# A nanobody against bacterial thioredoxin, substitution by substitution

The surface this nanobody covers on bacterial thioredoxin centres on the Trp-Cys-Val-Pro-Cys segment, the protein's redox-active site. It extends to the lysines of the adjoining helix and across neighbouring loops.

Target sequence: MKVVTDNTFAADVLQSDKPVLVDFWAEWCVPCKKVDPLLAEIAESELGSQVEIVKVNIDENPQTAMAYQVMSVPTLTIFKGGERVNSVAGAKPKSFLVNFIESAL

Starting nanobody: QVQLVETGGGLVQPGGSLRLSCTASGFTFSDYDMHWVRQAPGKGLEWLSGIDDDGDLAFYADSVKGRFTISRDNAKNTLYLQMNSLQPDDTAVYFCAKDREKDIAVPPLYWGQGTQVTVSS

Predicted starting complex, target first:
Amino acid sequence: MKVVTDNTFAADVLQSDKPVLVDFWAEWCVPCKKVDPLLAEIAESELGSQVEIVKVNIDENPQTAMAYQVMSVPTLTIFKGGERVNSVAGAKPKSFLVNFIESAL
Amino acid sequence: QVQLVETGGGLVQPGGSLRLSCTASGFTFSDYDMHWVRQAPGKGLEWLSGIDDDGDLAFYADSVKGRFTISRDNAKNTLYLQMNSLQPDDTAVYFCAKDREKDIAVPPLYWGQGTQVTVSS
């Protein structure tokens, strides 16, 4: 999955022509590591052609984490047209993640 | 009421091994992901490893991957860290830590008083 930083967030997320699912994560976050393979599966599916799925490490990118008030991880946030349109915190099953993405298309 | 008690630290020569234990009480141990962290002299906390509530998934920082092994025994409310190929840079106080909630990581973690590991010739 694509890695996005404080320096690239505007171009890769806010200015994207597609909806963008941003996975806010940290190295110390065990639930984040449970979600990672599920998002990878979705990214390789037909649904993954309709959404950009990207990762933002909150420790390496504090400006972005602060701007969107990310206080817990994982936090999954969908951006569309440069705006945050939906957000959920915590590890979720694949079926939840699929429905969460589909609702924002 | 949450108590985490680390044991098994000590002095070891470079290349040596130690096994740390952490006995937990005051909460349902089997419901929570658990971690090992350390603090070297004059430095901040470094996250080392985490393990999920069932013990099926384990994760490691790059600095310890391949040398350290995290495990848990939910019947004994005990978390373990097997440390192999120890080097002087591993000298630190080692803490066992509990996540605040299930399925989500929210700082700050709960941790114990720690156990000292010293790697020196």

All structures and outcomes here are computed predictions, unconfirmed by experiment. Residues are numbered sequentially along each chain, without an antibody numbering scheme. Each variant is compared with the parent sequence, meaning the best design up to that point.

## I104P

Problem: Assess whether I104P damages binding to the target.

Solution: It does; predicted binding suffers. In the binder's CDR3 loop, Ile104 rests against target Ser72, Ala89 and Gly90, while its neighbours form backbone hydrogen bonds to the target. With proline, the binder cannot be placed reliably. Proline's ring may distort this stretch of backbone, and Ile104 stays.

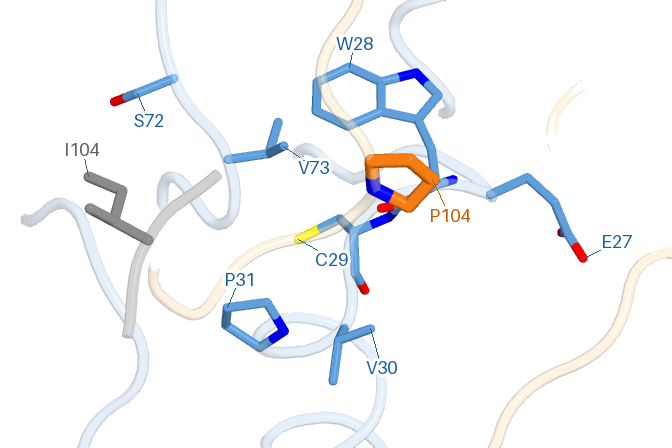
I104P laid onto the earlier design's pose near target Trp28, Ser72 and Val73, with the old side chain gray, the new one orange and target residues blue. In every panel, a dashed line is a polar contact in that particular model; a bond that most other predictions lack is treated as absent in the text.

## D53E

Problem: Would D53E likely compromise the binder's hold on the target?

Solution: Unlikely; the predicted hold stays about the same. Asp53 in CDR2 only grazes target Lys34, whereas the longer glutamate forms a salt bridge with it. That lysine already pairs with binder Asp33, so another acidic partner may add little. The substitution is not carried forward.

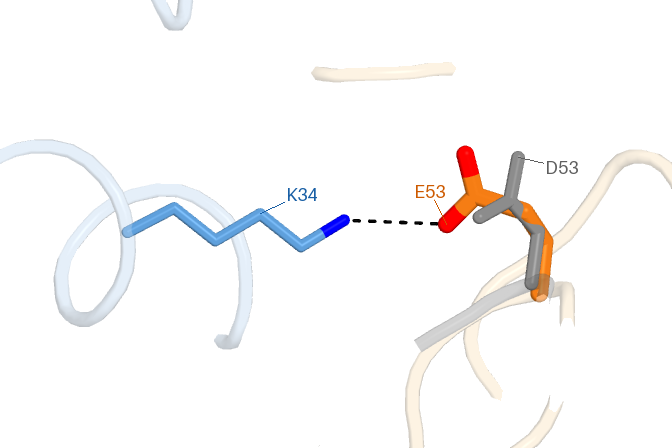
D53E beside target Lys34.

## K102P and P107R

Problem: What would you expect K102P with P107R to do to binding strength, if anything?

Solution: The pair is predicted to strengthen it. In CDR3, neither lysine nor proline at 102 keeps a lasting contact with the target, and Arg107 lies against target Trp28 much as Pro107 did. The contacts do not explain the gain, and neither substitution can be credited alone. Both enter the parent sequence.

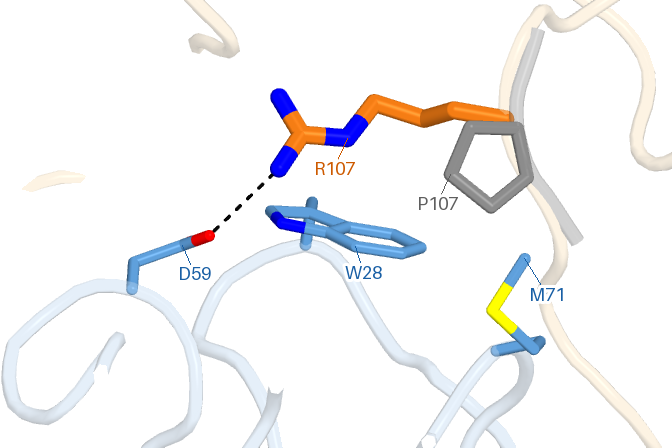
P107R near target Trp28, Asp59 and Met71.

## G50Y

Problem: Assess whether G50Y harms binding.

Solution: It does; modelled binding suffers badly. Gly50 in CDR2 sits just within reach of target Val30, and the tyrosine variant has no dependable bound arrangement. A site occupied by glycine may simply lack room for an aromatic ring. The parent sequence keeps Gly50.

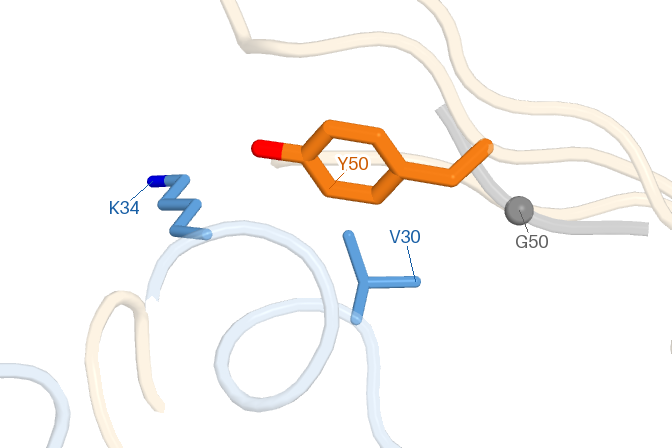
G50Y near target Val30 and Lys34.

## A105Y

Problem: Would A105Y be likely to loosen the binder's hold?

Solution: Unlikely; the hold is predicted to tighten greatly. Ala105 in CDR3 contacts target Trp28 and Cys29 and shares a backbone hydrogen bond with target Val73. Tyrosine preserves all of this and also presses against Val73, suggesting that its ring fills hydrophobic space that alanine leaves empty.

Elsewhere, binder framework residues Val37 and Leu45 now meet target Trp28, while binder Arg107 leaves it, and binder Trp47 reaches target Lys33. Tyr105 joins the parent sequence.

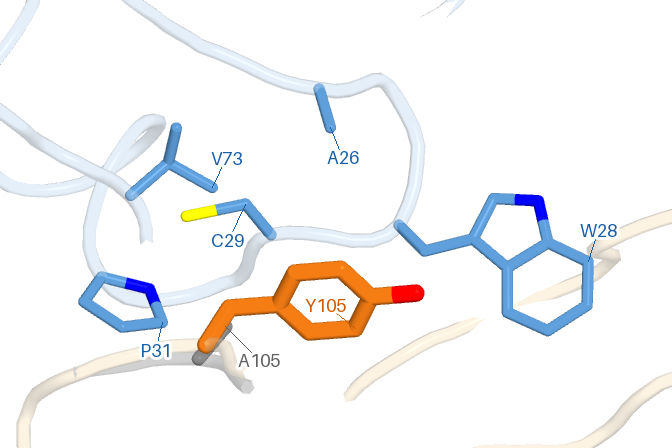
A105Y among target Trp28, Cys29, Pro31 and Val73.

## V106S

Problem: Kindly say what V106S should do to the strength of binding.

Solution: It is expected to weaken it sharply. Both valine and serine at this CDR3 position touch target Ser72, but in the variant, binder framework Trp111 loses contact with target Trp28. The branched, nonpolar valine may brace the loop in a way that serine cannot. Val106 is retained.

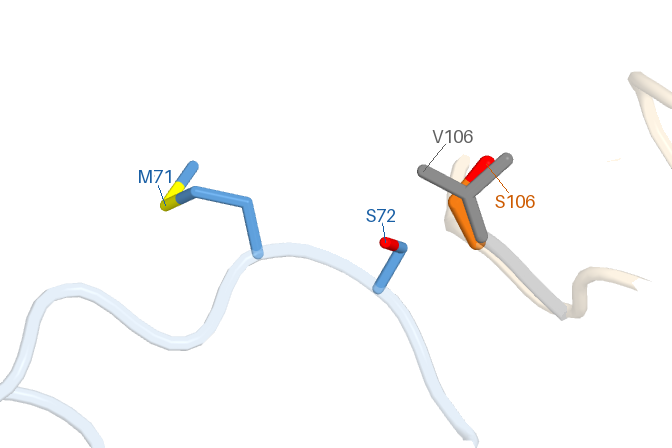
V106S beside target Met71 and Ser72.

## L109I

Problem: Assess whether L109I impairs binding to the target.

Solution: It does; computed binding is far worse. Leu109 in CDR3 leans on target Trp28, and so does isoleucine, so the contacts leave the loss unexplained. Isoleucine branches closer to the backbone, which might fit the loop less well. Leu109 stays.

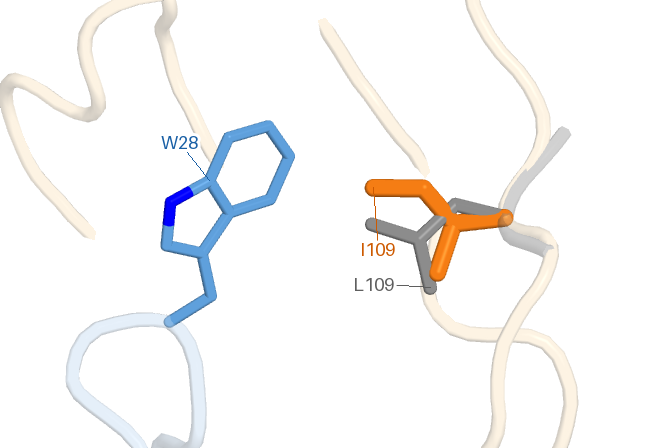
L109I next to target Trp28.

## Y105A and V106S

Problem: Would Y105A with V106S likely compromise the hold on the target?

Solution: Yes, the predicted hold is much weaker. Binder Ala105 keeps the backbone hydrogen bond to target Val73 but no longer nestles against that residue, while binder Ser106 still meets target Ser72. Framework Val37 and Leu45 come away from target Trp28, and framework Trp47 from target Lys33. This undoes the contacts gained with tyrosine and adds a substitution already unfavourable alone. Neither is kept.

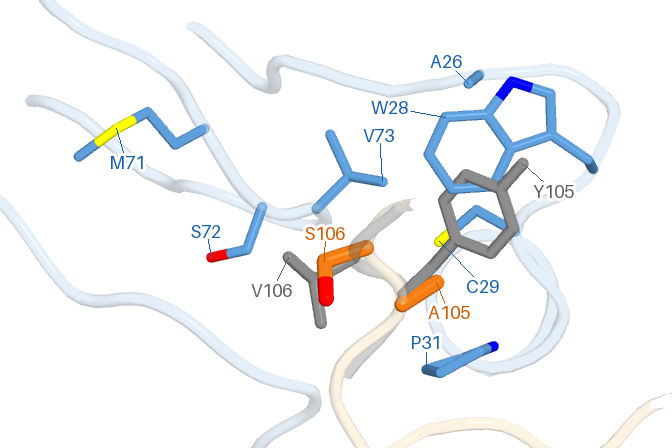
Y105A and V106S near target Trp28, Cys29, Ser72 and Val73.

## Y105S

Problem: What effect, if any, would you expect Y105S to have on binding?

Solution: A large predicted weakening. Serine retains the contacts with target Trp28 and Cys29 and the backbone bond to target Val73, but loses tyrosine's packing against that valine. Binder Val37, Leu45 and Leu109 all part from Trp28, although binder Arg107 returns to it. A small polar side chain apparently cannot stand in for the ring, so Tyr105 remains.

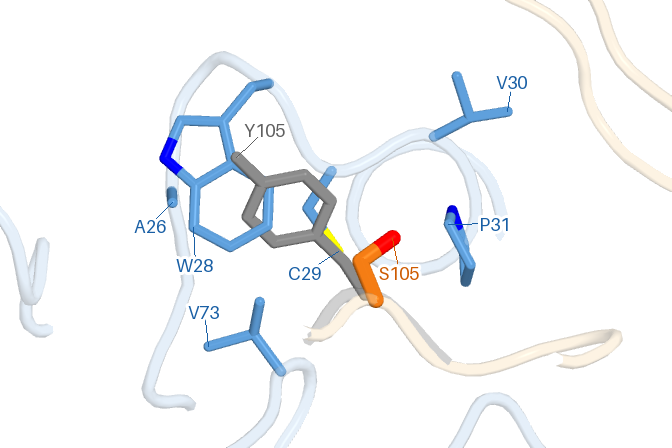
Y105S among target Trp28, Cys29 and Val73.

## I104S

Problem: Assess whether I104S damages binding.

Solution: It does; predicted binding falls steeply. Where binder Ile104 fits against target Ser72, Ala89 and Gly90, serine merely brushes target Pro31, Val73 and Gly90. Taken with the proline variant, this suggests that the site needs nonpolar bulk on a backbone free of proline's constraint. The parent sequence is unchanged.

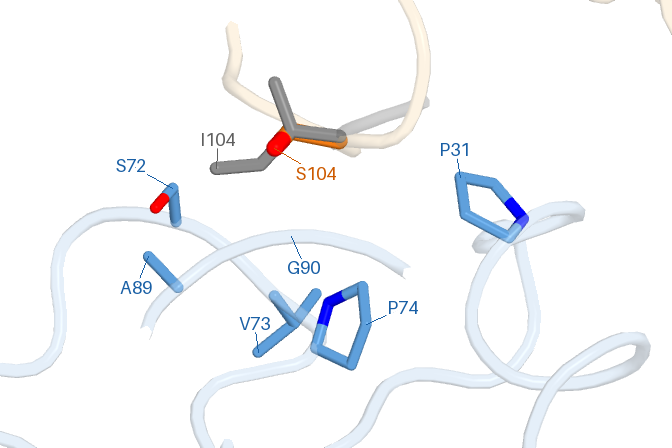
I104S near target Pro31, Ser72, Val73, Ala89 and Gly90.

## I104G and Y105S

Problem: Would I104G together with Y105S likely loosen the binder's grip?

Solution: Yes, the modelled grip is far weaker. In the parent sequence, these CDR3 residues together cover target Trp28, Cys29, Ser72, Val73, Ala89 and Gly90. The variant yields no trustworthy placement, plausibly because both large side chains are gone, though glycine's share cannot be separated out. Both substitutions are dropped.

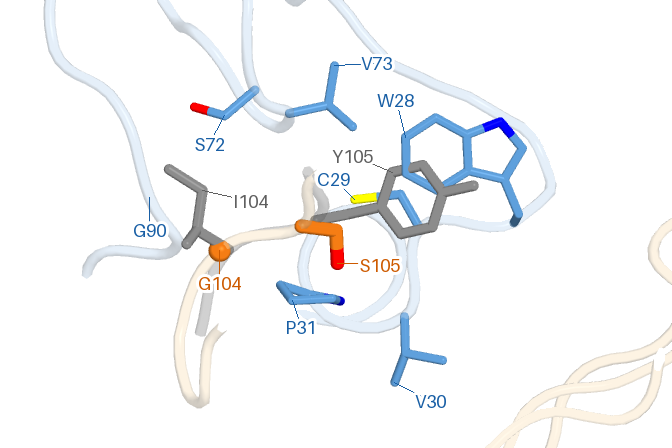
I104G and Y105S near target Trp28, Ser72, Val73 and Gly90.

## D33A

Problem: Kindly say what you would expect D33A to do to binding strength.

Solution: It is predicted to strengthen it. Asp33 in CDR1 touches target Val30 and forms a salt bridge with target Lys34; alanine keeps only the Val30 contact. A methyl group may suit that nonpolar neighbour better than a carboxylate, which is costly to strip of water, and binder Asp52 is still beside the lysine. Ala33 enters the parent sequence.

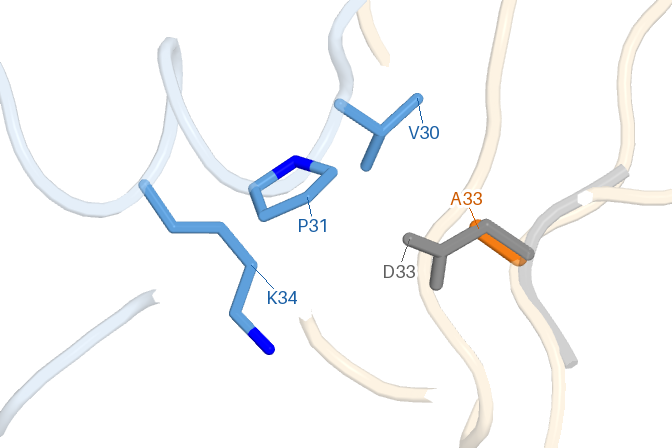
D33A beside target Val30, Pro31 and Lys34.

## Y105S and R107L

Problem: Assess whether Y105S with R107L harms binding to the target.

Solution: It does; computed binding suffers heavily. In the current parent sequence, Arg107 forms a salt bridge with target Asp59, which leucine exchanges for contact with target Trp28. Binder Ser105 again keeps the backbone bond to target Val73 without the packing. Binder Val37, Trp47 and Asp52 also lose their packing against target Trp28, Lys33 and Lys34, respectively. Y105S was already damaging alone, so leucine's own effect is uncertain. Neither is adopted.

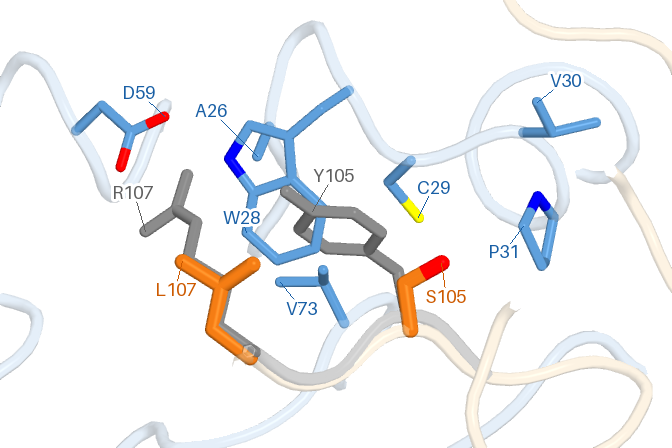
Y105S and R107L near target Trp28, Asp59 and Val73.

## Y105A

Problem: Would Y105A alone likely compromise the binder's hold?

Solution: Yes, the predicted hold slackens greatly. Alanine preserves the contacts with target Trp28 and Cys29 and the backbone bond to target Val73, but gives up the close fit against that valine. Framework Val37 and Trp111 separate from target Trp28 as binder Arg107 settles onto it. With binder Val106 intact, the loss traces to removing tyrosine, which therefore stays.

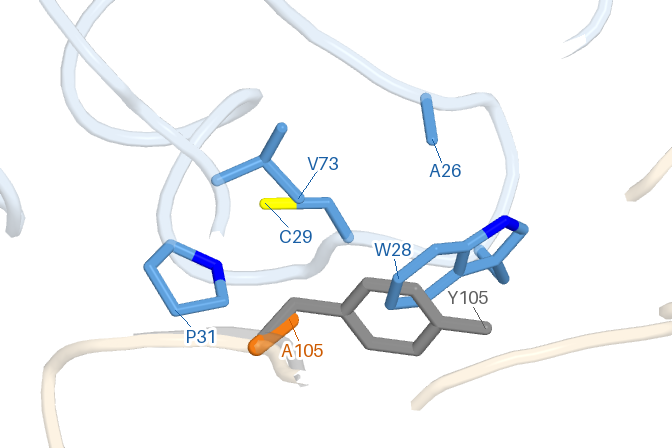
Y105A among target Trp28, Cys29, Pro31 and Val73.

## R107H

Problem: What would you expect R107H to do to binding, if anything?

Solution: It is expected to weaken it greatly. Binder Arg107 pairs with target Asp59, whereas histidine makes no consistent contact with the target. Being shorter and mostly uncharged at neutral pH, histidine probably lacks both the reach and the charge for that bridge. Arg107 is retained.

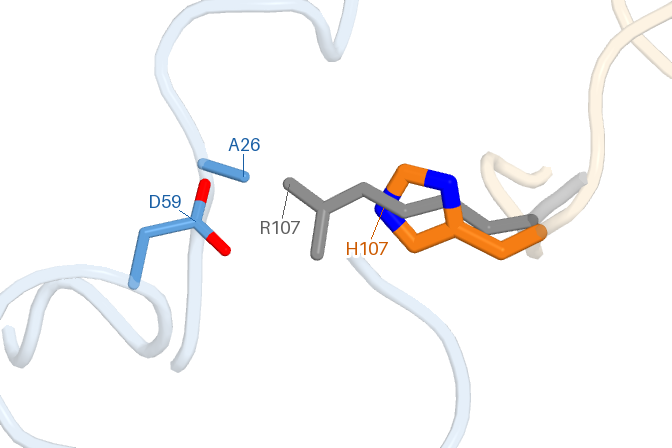
R107H near target Ala26 and Asp59.

## G50S and I51M

Problem: Assess whether G50S with I51M damages binding.

Solution: It does; predicted binding is much poorer. In CDR2, Gly50 and Ile51 each skim target Val30. Ser50 lightly touches target Trp28 and Val30, while Met51 has no stable target contact. Such small shifts explain little. Crowding at position 50 would agree with the tyrosine variant, but methionine could also disturb the loop. Neither substitution is kept.

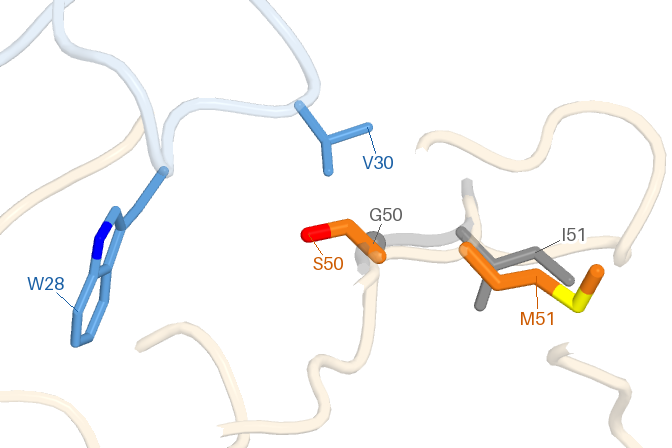
G50S and I51M near target Trp28 and Val30.

## The resulting nanobody

The best design carries D33A, K102P, A105Y and P107R. It is predicted to bind far better than the starting nanobody, and its interface is modelled with confidence.

Final sequence: QVQLVETGGGLVQPGGSLRLSCTASGFTFSDYAMHWVRQAPGKGLEWLSGIDDDGDLAFYADSVKGRFTISRDNAKNTLYLQMNSLQPDDTAVYFCAKDREPDIYVRPLYWGQGTQVTVSS

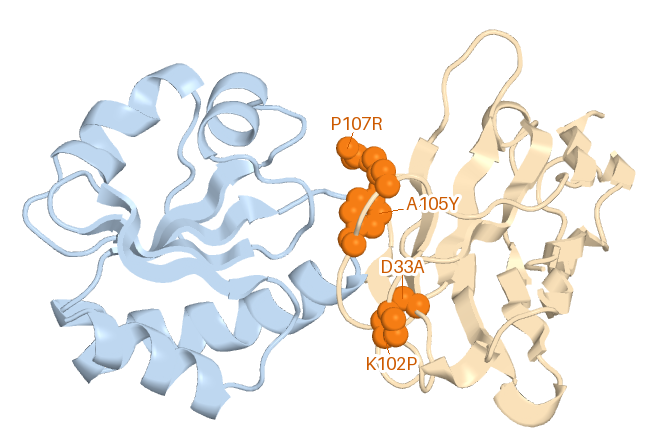
The whole final complex, with the target pale blue, the binder pale orange and the side chains that differ from the start as orange spheres.

## What this target wants from a binder

The predictions favour a CDR3 that bonds backbone to backbone with the target, through binder Asp103 to target Ala91 and binder Tyr105 to target Val73. Along that loop, they favour a bulky aliphatic side chain at 104, tyrosine's aromatic ring at 105, valine at 106, and a long, positively charged arginine at 107 to meet target Asp59.

Target Trp28 is the hub of the modelled interface, surrounded by binder Val37, Trp47, Tyr105, Leu109 and Trp111, so nonpolar framework residues take part alongside the loop. By the target's helix, a small nonpolar residue at binder position 33 is preferred to aspartate, while binder Asp52, Leu57 and Phe59 cover target Val30, Lys33 and Lys34.

The predictions argue against shrinking binder positions 104 to 106, and against proline at 104, histidine at 107, isoleucine at 109 and bulk at 50. Salt bridges are best judged individually: the one to target Asp59 appears valuable, whereas at target Lys34 adding one brings no clear benefit and giving one up accompanies better predicted binding.